Nanobody against a GYD domain-containing protein: what does this helical site ask of each binder position?

The target is a GYD domain-containing protein from Acidimicrobiales, and the binder is a nanobody. The site poses a mixed chemical problem. Most of it is helix surface, with small or nonpolar residues (Ala32, Leu33, Leu37, Ala68, Ala72) lying close to charged and polar ones (Glu13, Arg26, Gln29, Glu35). A binder has to cover the greasy parts, satisfy the polar parts, and still fit closely against the surface. Everything said here about structure or binding is the output of a model; nothing has been measured.

Target sequence: MPKAVMFGKYSTEAWKGAVEQGATARETQVRALFESLGASLDGFYMLPGGDWDFMLMVDVPGADTLAAVKKAVSPTGAVVAQDTRVIMTAAEFDASGSGSYNAPNG

Starting nanobody: QVQLQESGGGLVQAGGSLRLSCAASGNSVSGFLMGWYRQAPGKEREFVAGILSEYSNPADSVKGRFTISRDNAKNTVYLQMNSLKPEDTAVYYCAAIDFLRNLDYWGQGTQVTVSS

Here is the predicted structure of the unmutated complex.
Amino acid sequence: MPKAVMFGKYSTEAWKGAVEQGATARETQVRALFESLGASLDGFYMLPGGDWDFMLMVDVPGADTLAAVKKAVSPTGAVVAQDTRVIMTAAEFDASGSGSYNAPNG
Amino acid sequence: QVQLQESGGGLVQAGGSLRLSCAASGNSVSGFLMGWYRQAPGKEREFVAGILSEYSNPADSVKGRFTISRDNAKNTVYLQMNSLKPEDTAVYYCAAIDFLRNLDYWGQGTQVTVSS
Repeated sequence: MPKAVMFGKYSTEAWKGAVEQGATARETQVRALFESLGASLDGFYMLPGGDWDFMLMVDVPGADTLAAVKKAVSPTGAVVAQDTRVIMTAAEFDASGSGSYNAPNG
Repeated sequence: QVQLQESGGGLVQAGGSLRLSCAASGNSVSGFLMGWYRQAPGKEREFVAGILSEYSNPADSVKGRFTISRDNAKNTVYLQMNSLKPEDTAVYYCAAIDFLRNLDYWGQGTQVTVSS
């Protein structure tokens, strides 16, 4: 399952919710969101410094799931900016692109 | 300020079908993440199916048998349960998650019992 990292910034209203109900409660809701879209939350981290407010790691079936998350979350007003990157392990990187050529250079 | 009321539970034979309803009142839930969860005796509550906007997904254990849907005009969410098995016996809960305000609301649950 491909893995993605998502950085996000909360709106003022979403910050109020996170402070009042707790970041742990927010993580539970984020997990439910990804389950409802066929994905799995691997980790959720609050960022005390910098321009981003949170970072999460998620296993997704594909890019269409990332698009669905963006389409579903953006109208809620909770996340006002995001930066999402597909990531791979070093081993996955080494294995990519080798299907039609079996003799690496060097 | 959202209240959820589940209905449609009951006793059914294996292989049968039930349709659960979750009527919301107090506020519109059209922008909320809606879900069905279940808890069997002595077990943890588990995800069954969720829906946000037009995107829905059932849990793997019920995929192909259960379908979640919503009618925003009626402020109601449904769970169609087909090909029921004894292991589907549980109390089924409806949940509404206001993702913006970090609030969630739960119904009181409805019992589903599947006999062999």

Residues are counted straight along each chain, so the nanobody numbers are not those of a standard antibody scheme. In the starting model, CDR1 and CDR2 cover the Ala32 to Gly38 stretch of the target and reach Ala68 and Ala72. CDR3 runs over Glu13, Gly17, Gln21, Arg26 and Gln29, and touches the loop at Gly77 and Ala78. Each variant below is built on the current lead and compared with it.

1. The first substitution is aspartate 98 to arginine, in CDR3. It is predicted to be very harmful, so the starting design remains the current lead. Asp98 makes only slight contact with target Gln29, so little direct contact is at stake. The model cannot settle on a position for the arginine, which leaves no new contacts to interpret. A likely reason is that the swap reverses the charge and adds a long side chain at the edge of the interface.

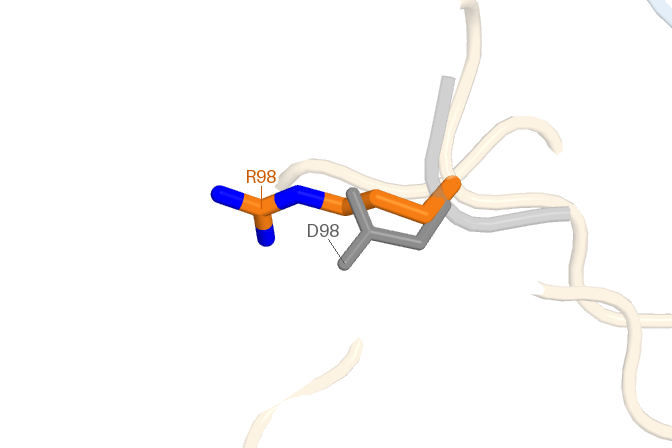
Aspartate 98 to arginine, with the old side chain in gray and the new one in orange; target residues would be blue, but none is close enough to be drawn. Dashes in these pictures mark polar contacts in a single prediction; the text counts only contacts that most of the models share.

2. Next comes tyrosine 55 to threonine, in CDR2. The variant is less likely to bind, by the model, and is not kept. Tyr55 lies against target Leu37 and Ala68, bridging two helical stretches. Thr55 still touches Leu37 but loses Ala68. The probable cause is size: threonine is much smaller and has no aromatic ring, so it covers less of this nonpolar patch.

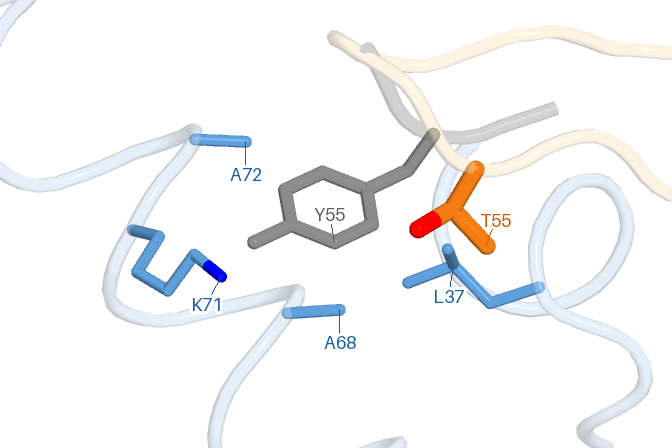
Tyrosine 55 to threonine, shown with target residues Leu37, Ala68, Lys71 and Ala72.

3. Leucine 52 to glutamine changes another CDR2 residue facing the same region. Computed binding goes down sharply, and the lead stays as it was. Leu52 sits against target Leu33 and Ala72. Gln52 keeps Ala72 and even forms a hydrogen bond to that residue's backbone, but its contact with Leu33 disappears. The new hydrogen bond evidently does not compensate in the model, perhaps because a polar amide is a poor partner for a leucine side chain.

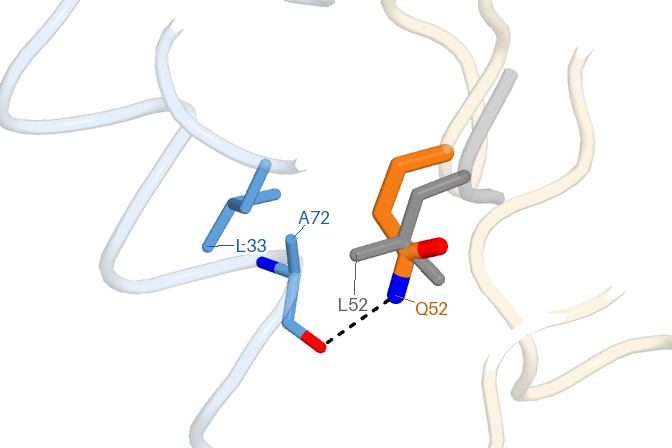
Leucine 52 to glutamine, shown with target residues Leu33 and Ala72.

4. This variant carries two substitutions, glycine 50 to serine in CDR2 and phenylalanine 99 to isoleucine in CDR3. Together they are predicted to be very harmful, and neither is carried forward. Gly50 only grazes target Ser36. Phe99 does more: its backbone hydrogen-bonds to Arg26 and its ring rests on Gln29 and Leu33. Neither replacement is placed reliably by the model, and because they were made together, the loss cannot be assigned to one or the other.

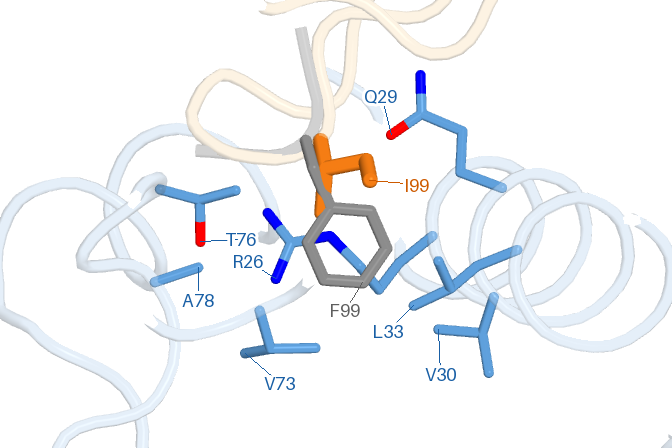
Phenylalanine 99 to isoleucine, shown with target residues including Arg26, Gln29, Leu33 and Thr76.

5. Leucine 100 to isoleucine is a subtle swap in CDR3. Even so, it is expected to make a weaker binder, and leucine stays. Leu100 contacts target Glu13, Gly77 and Ala78. Ile100 holds on to Glu13 and Ala78 but trades Gly77 for Thr76. Both side chains are nonpolar and equal in size, so the difference probably lies in where the branch sits, which changes the shape offered to this small pocket of contacts.

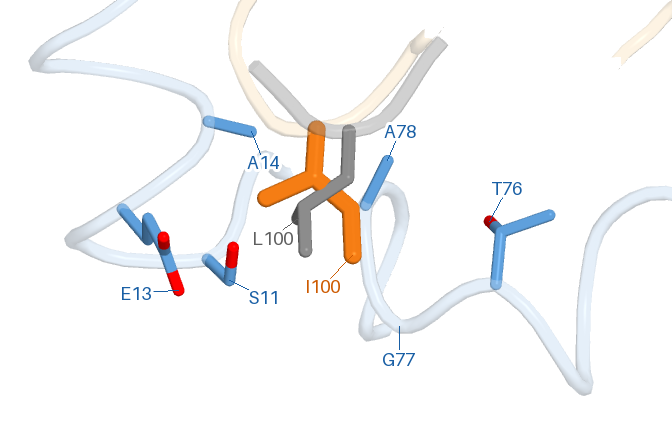
Leucine 100 to isoleucine, shown with target residues including Glu13, Thr76, Gly77 and Ala78.

6. Two substitutions come together here: leucine 52 to valine in CDR2 and aspartate 104 to threonine in CDR3. The pair is predicted to be helpful and becomes the current lead. Val52 keeps the contacts with target Leu33 and Ala72 and adds Leu37. Thr104 forms a hydrogen bond with Gln29, which Asp104 had hardly touched. There are small costs nearby, as Phe47 no longer meets Ser36 and Asn57 no longer meets Leu37. Valine suits a nonpolar patch and threonine can pair with a polar glutamine, but the gain belongs to the pair, since neither was tried alone.

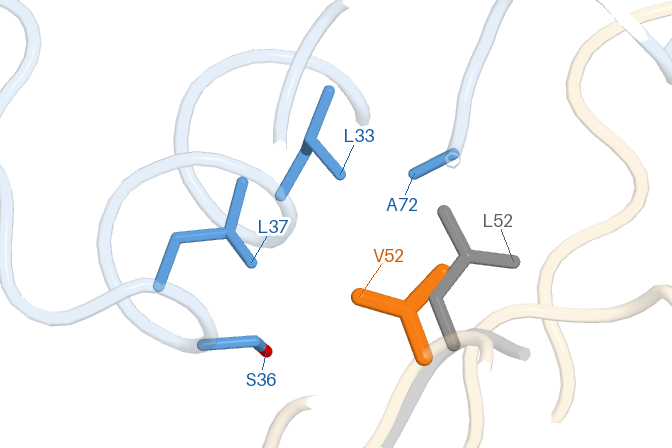
Leucine 52 to valine, shown with target residues Leu33, Ser36, Leu37 and Ala72.

7. The next variant combines glycine 50 to histidine with leucine 100 to serine. By the model it is much less likely to bind, so both positions revert. The lead has a bare glycine beside target Ser36, and a leucine resting on Glu13, Gly77 and Ala78. The predicted placement of both new side chains is too uncertain to read. Serine gives up most of leucine's nonpolar surface, and histidine adds bulk where there was none; either could be responsible.

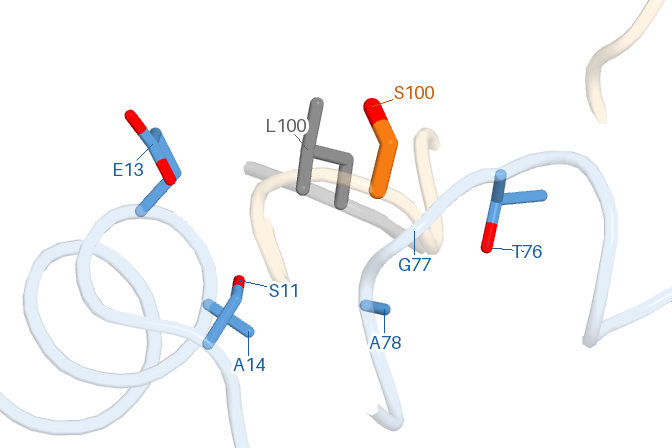
Leucine 100 to serine, shown with target residues including Glu13, Thr76, Gly77 and Ala78.

8. Arginine 101 to lysine keeps the positive charge in CDR3. It is predicted to be harmless, with computed binding about level, and the lead keeps its arginine. Arg101 forms a salt bridge with target Glu13. Lys101 does not, and makes only faint contact with Gly17 and Gln21, while the backbone of neighboring Asn102 picks up a hydrogen bond to Gln29. That new bond may offset the lost one, or the salt bridge may simply count for little in the model.

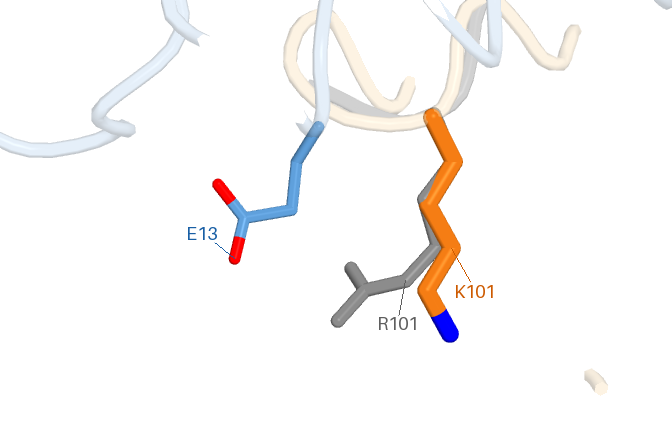
Arginine 101 to lysine, shown with target residue Glu13.

9. Glycine 50 to arginine tests this CDR2 position by itself. The substitution is predicted to be very harmful, and glycine is retained. In the lead, Gly50 passes close to target Ser36 with no side chain to accommodate. The model finds no dependable position for the arginine. The likeliest explanation is bulk: a long, charged side chain has to go somewhere in a spot that had been filled by almost nothing.

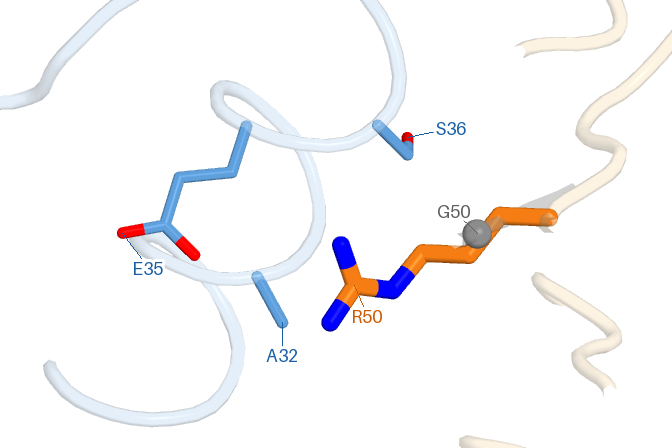
Glycine 50 to arginine, shown with target residues Ala32, Glu35 and Ser36.

10. Leucine 100 to tyrosine puts an aromatic ring at the tip of CDR3. Computed binding goes down, and the lead is unchanged. Tyr100 still lies against target Glu13 and Gly77 but loses Ala78, and the neighboring Arg101 loses its salt bridge with Glu13. Losing that salt bridge cost nothing when lysine was tried at 101, so it is unlikely to be the whole story. The larger, partly polar ring probably fits less well than leucine.

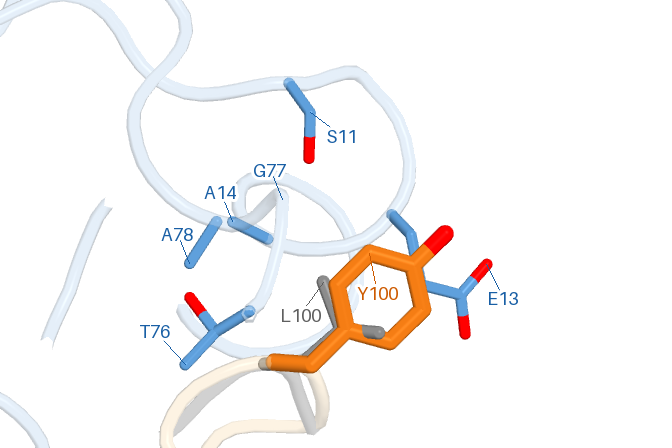
Leucine 100 to tyrosine, shown with target residues including Glu13, Thr76, Gly77 and Ala78.

11. Leucine 100 to phenylalanine removes the tyrosine's hydroxyl but keeps the ring. This too is expected to be a weaker binder than the current lead, which keeps leucine. Phe100 touches the same three target residues as before, Glu13, Gly77 and Ala78, and again the Arg101 salt bridge to Glu13 is gone. The contacts alone do not fully account for the drop. Ring size is a reasonable suspect, as phenylalanine is nonpolar like leucine but bulkier.

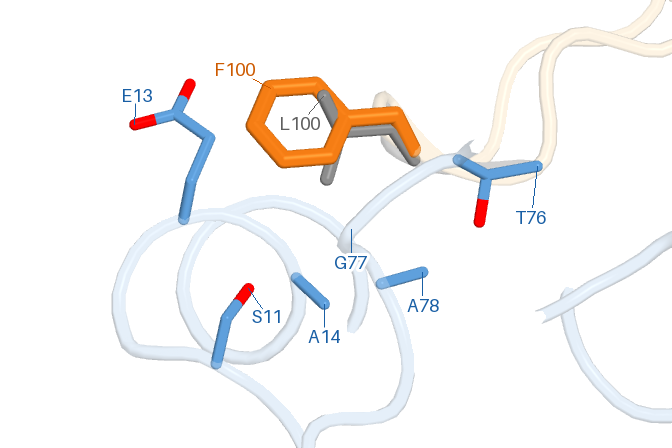
Leucine 100 to phenylalanine, shown with target residues including Glu13, Thr76, Gly77 and Ala78.

12. Glycine 50 to leucine offers a nonpolar side chain at the CDR2 position beside target Ser36. The model predicts a large loss of binding, and the glycine stays. Here the new residue is clearly placed, and it touches Ala32 and Ser36. Contacts appear elsewhere as well: Asn57 with Leu37, Phe99 with Val30, and Leu100 with Ala14. More contacts, then, but a much poorer prediction. The contact list does not say why; a shift of the binder to make room for the added bulk is one possibility.

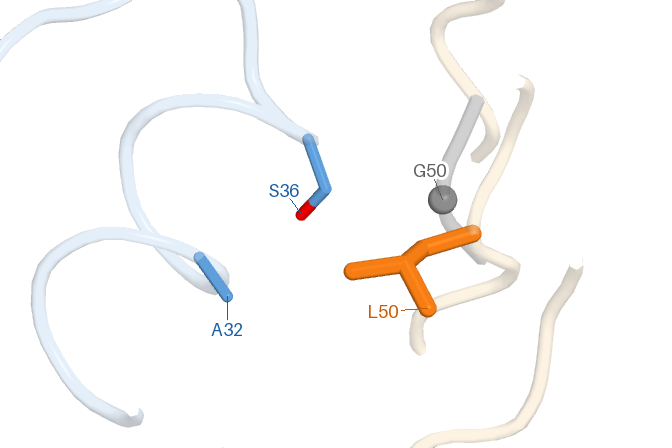
Glycine 50 to leucine, shown with target residues Ala32 and Ser36.

13. Leucine 33 to phenylalanine, in CDR1, is paired with asparagine 102 to arginine, in CDR3. The double variant is predicted to be very harmful and is dropped. Leu33 of the binder covers target Ala32 and Leu33. Asn102 is a hub: its side chain hydrogen-bonds to the backbone of Gly17, Gly22 and Arg26, and it nestles among Gly17, Gln21, Ala25 and Arg26. Neither new residue is confidently placed. Arginine is larger than asparagine and would bring positive charge near target Arg26, a plausible problem, though the phenylalanine may share the blame.

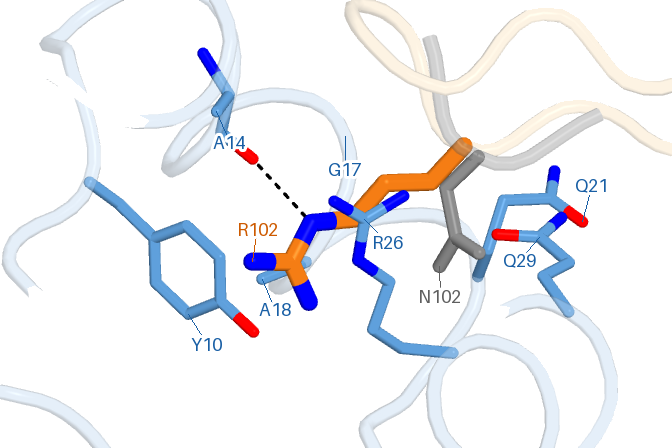
Asparagine 102 to arginine, shown with target residues including Gly17, Gln21, Arg26 and Gln29.

14. Phenylalanine 99 to leucine changes one nonpolar CDR3 residue for a smaller one. It is predicted to be helpful, and Leu99 joins the current lead. The backbone hydrogen bond to target Arg26 and the contact with Gln29 both survive, while the contact with Leu33 is lost. Next door, Leu100 gains Ala14 and a backbone hydrogen bond to Arg26, and Arg101 sits more fully against Glu13. The smaller side chain may let this part of the loop settle closer to the target.

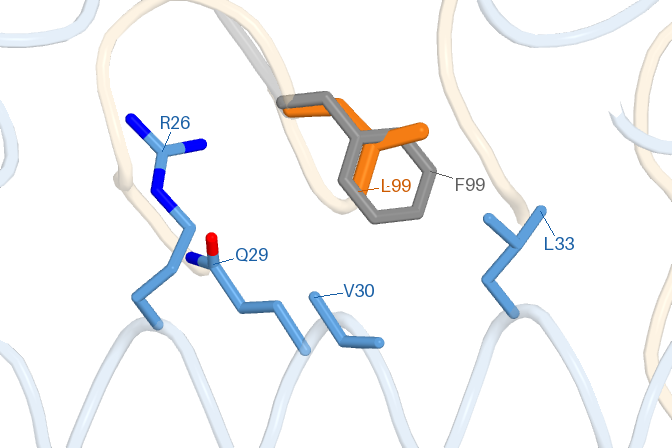
Phenylalanine 99 to leucine, shown with target residues Arg26, Gln29, Val30 and Leu33.

15. Isoleucine 97 to phenylalanine goes the other way, adding a ring near the start of CDR3. By the model, the variant is more likely to bind, and it becomes the current lead. Ile97 touches only target Gln29, whereas Phe97 covers Gln29 and Ala32. The backbone of Asp98 also gains a hydrogen bond to Gln29. In exchange, Leu100 loses Ala14 and the backbone of Asn102 loses its bond to Gln29. The broader nonpolar surface of the ring is the simplest explanation.

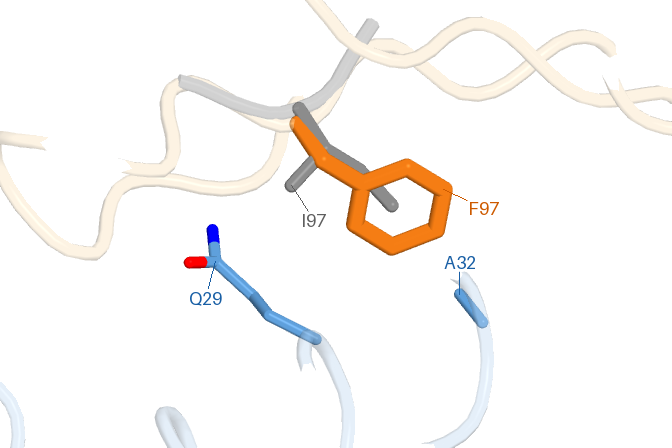
Isoleucine 97 to phenylalanine, shown with target residues Gln29 and Ala32.

16. Leucine 100 to phenylalanine returns, now on a lead with Leu99 and Phe97. This time it is predicted to be very harmful, and Leu100 stays. Phe100 touches target Glu13, Thr76, Gly77 and Ala78, one more residue than leucine does. However, the backbone hydrogen bond from position 100 to Arg26 is lost, as are the contact between Leu99 and Thr76 and the Arg101 salt bridge with Glu13. The bulkier ring seems to disturb its neighbors more than its own contacts repay.

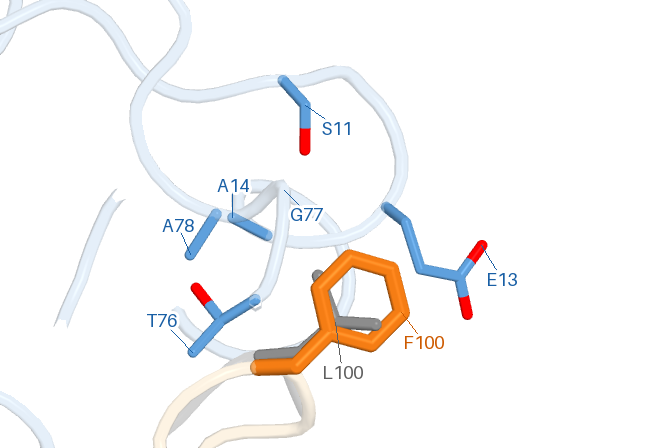
Leucine 100 to phenylalanine on the later lead, shown with target residues including Glu13, Thr76, Gly77 and Ala78.

The best design overall is therefore the lead from variant 15, which differs from the start by Val52, Phe97, Leu99 and Thr104. It is predicted to bind far better than the starting nanobody.

Final nanobody: QVQLQESGGGLVQAGGSLRLSCAASGNSVSGFLMGWYRQAPGKEREFVAGIVSEYSNPADSVKGRFTISRDNAKNTVYLQMNSLKPEDTAVYYCAAFDLLRNLTYWGQGTQVTVSS

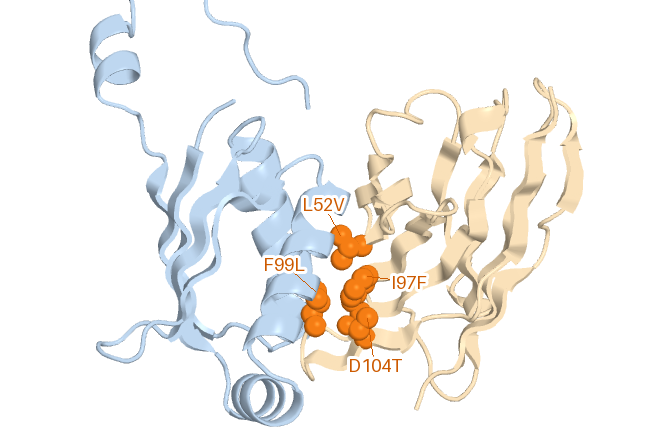
The whole final complex, with the target in pale blue, the binder in pale orange, and the side chains that differ from the start as orange spheres.

What does this target want from a binder? The predictions favor nonpolar side chains of the right size over the helical patch. Position 52 wants an aliphatic residue against target Leu33 and Ala72, and glutamine there is strongly disfavored; valine looks good, but it was only tested alongside Thr104. Position 55 favors tyrosine over the smaller threonine, covering Leu37 and Ala68.

In CDR3, phenylalanine is favored at 97, over Gln29 and Ala32, and leucine at 99. Position 100 is the fussiest: leucine beats isoleucine, tyrosine and phenylalanine near Glu13, Gly77 and Ala78, and serine fared badly in a pair. Asn102 appears valuable for its hydrogen bonds to the target's backbone, although its replacement was never tested alone. Thr104 offers a hydrogen bond to Gln29, with its own share of the gain unknown. Position 101 seems tolerant, since lysine does about as well as arginine without the salt bridge to Glu13.

Two things are best avoided. One is any side chain at position 50: arginine and leucine are each strongly disfavored alone, and serine and histidine appear only in poor pairs. The other is arginine at 98. The broader lesson is that counting contacts is not enough, because several variants keep or add contacts and are still predicted to bind less well.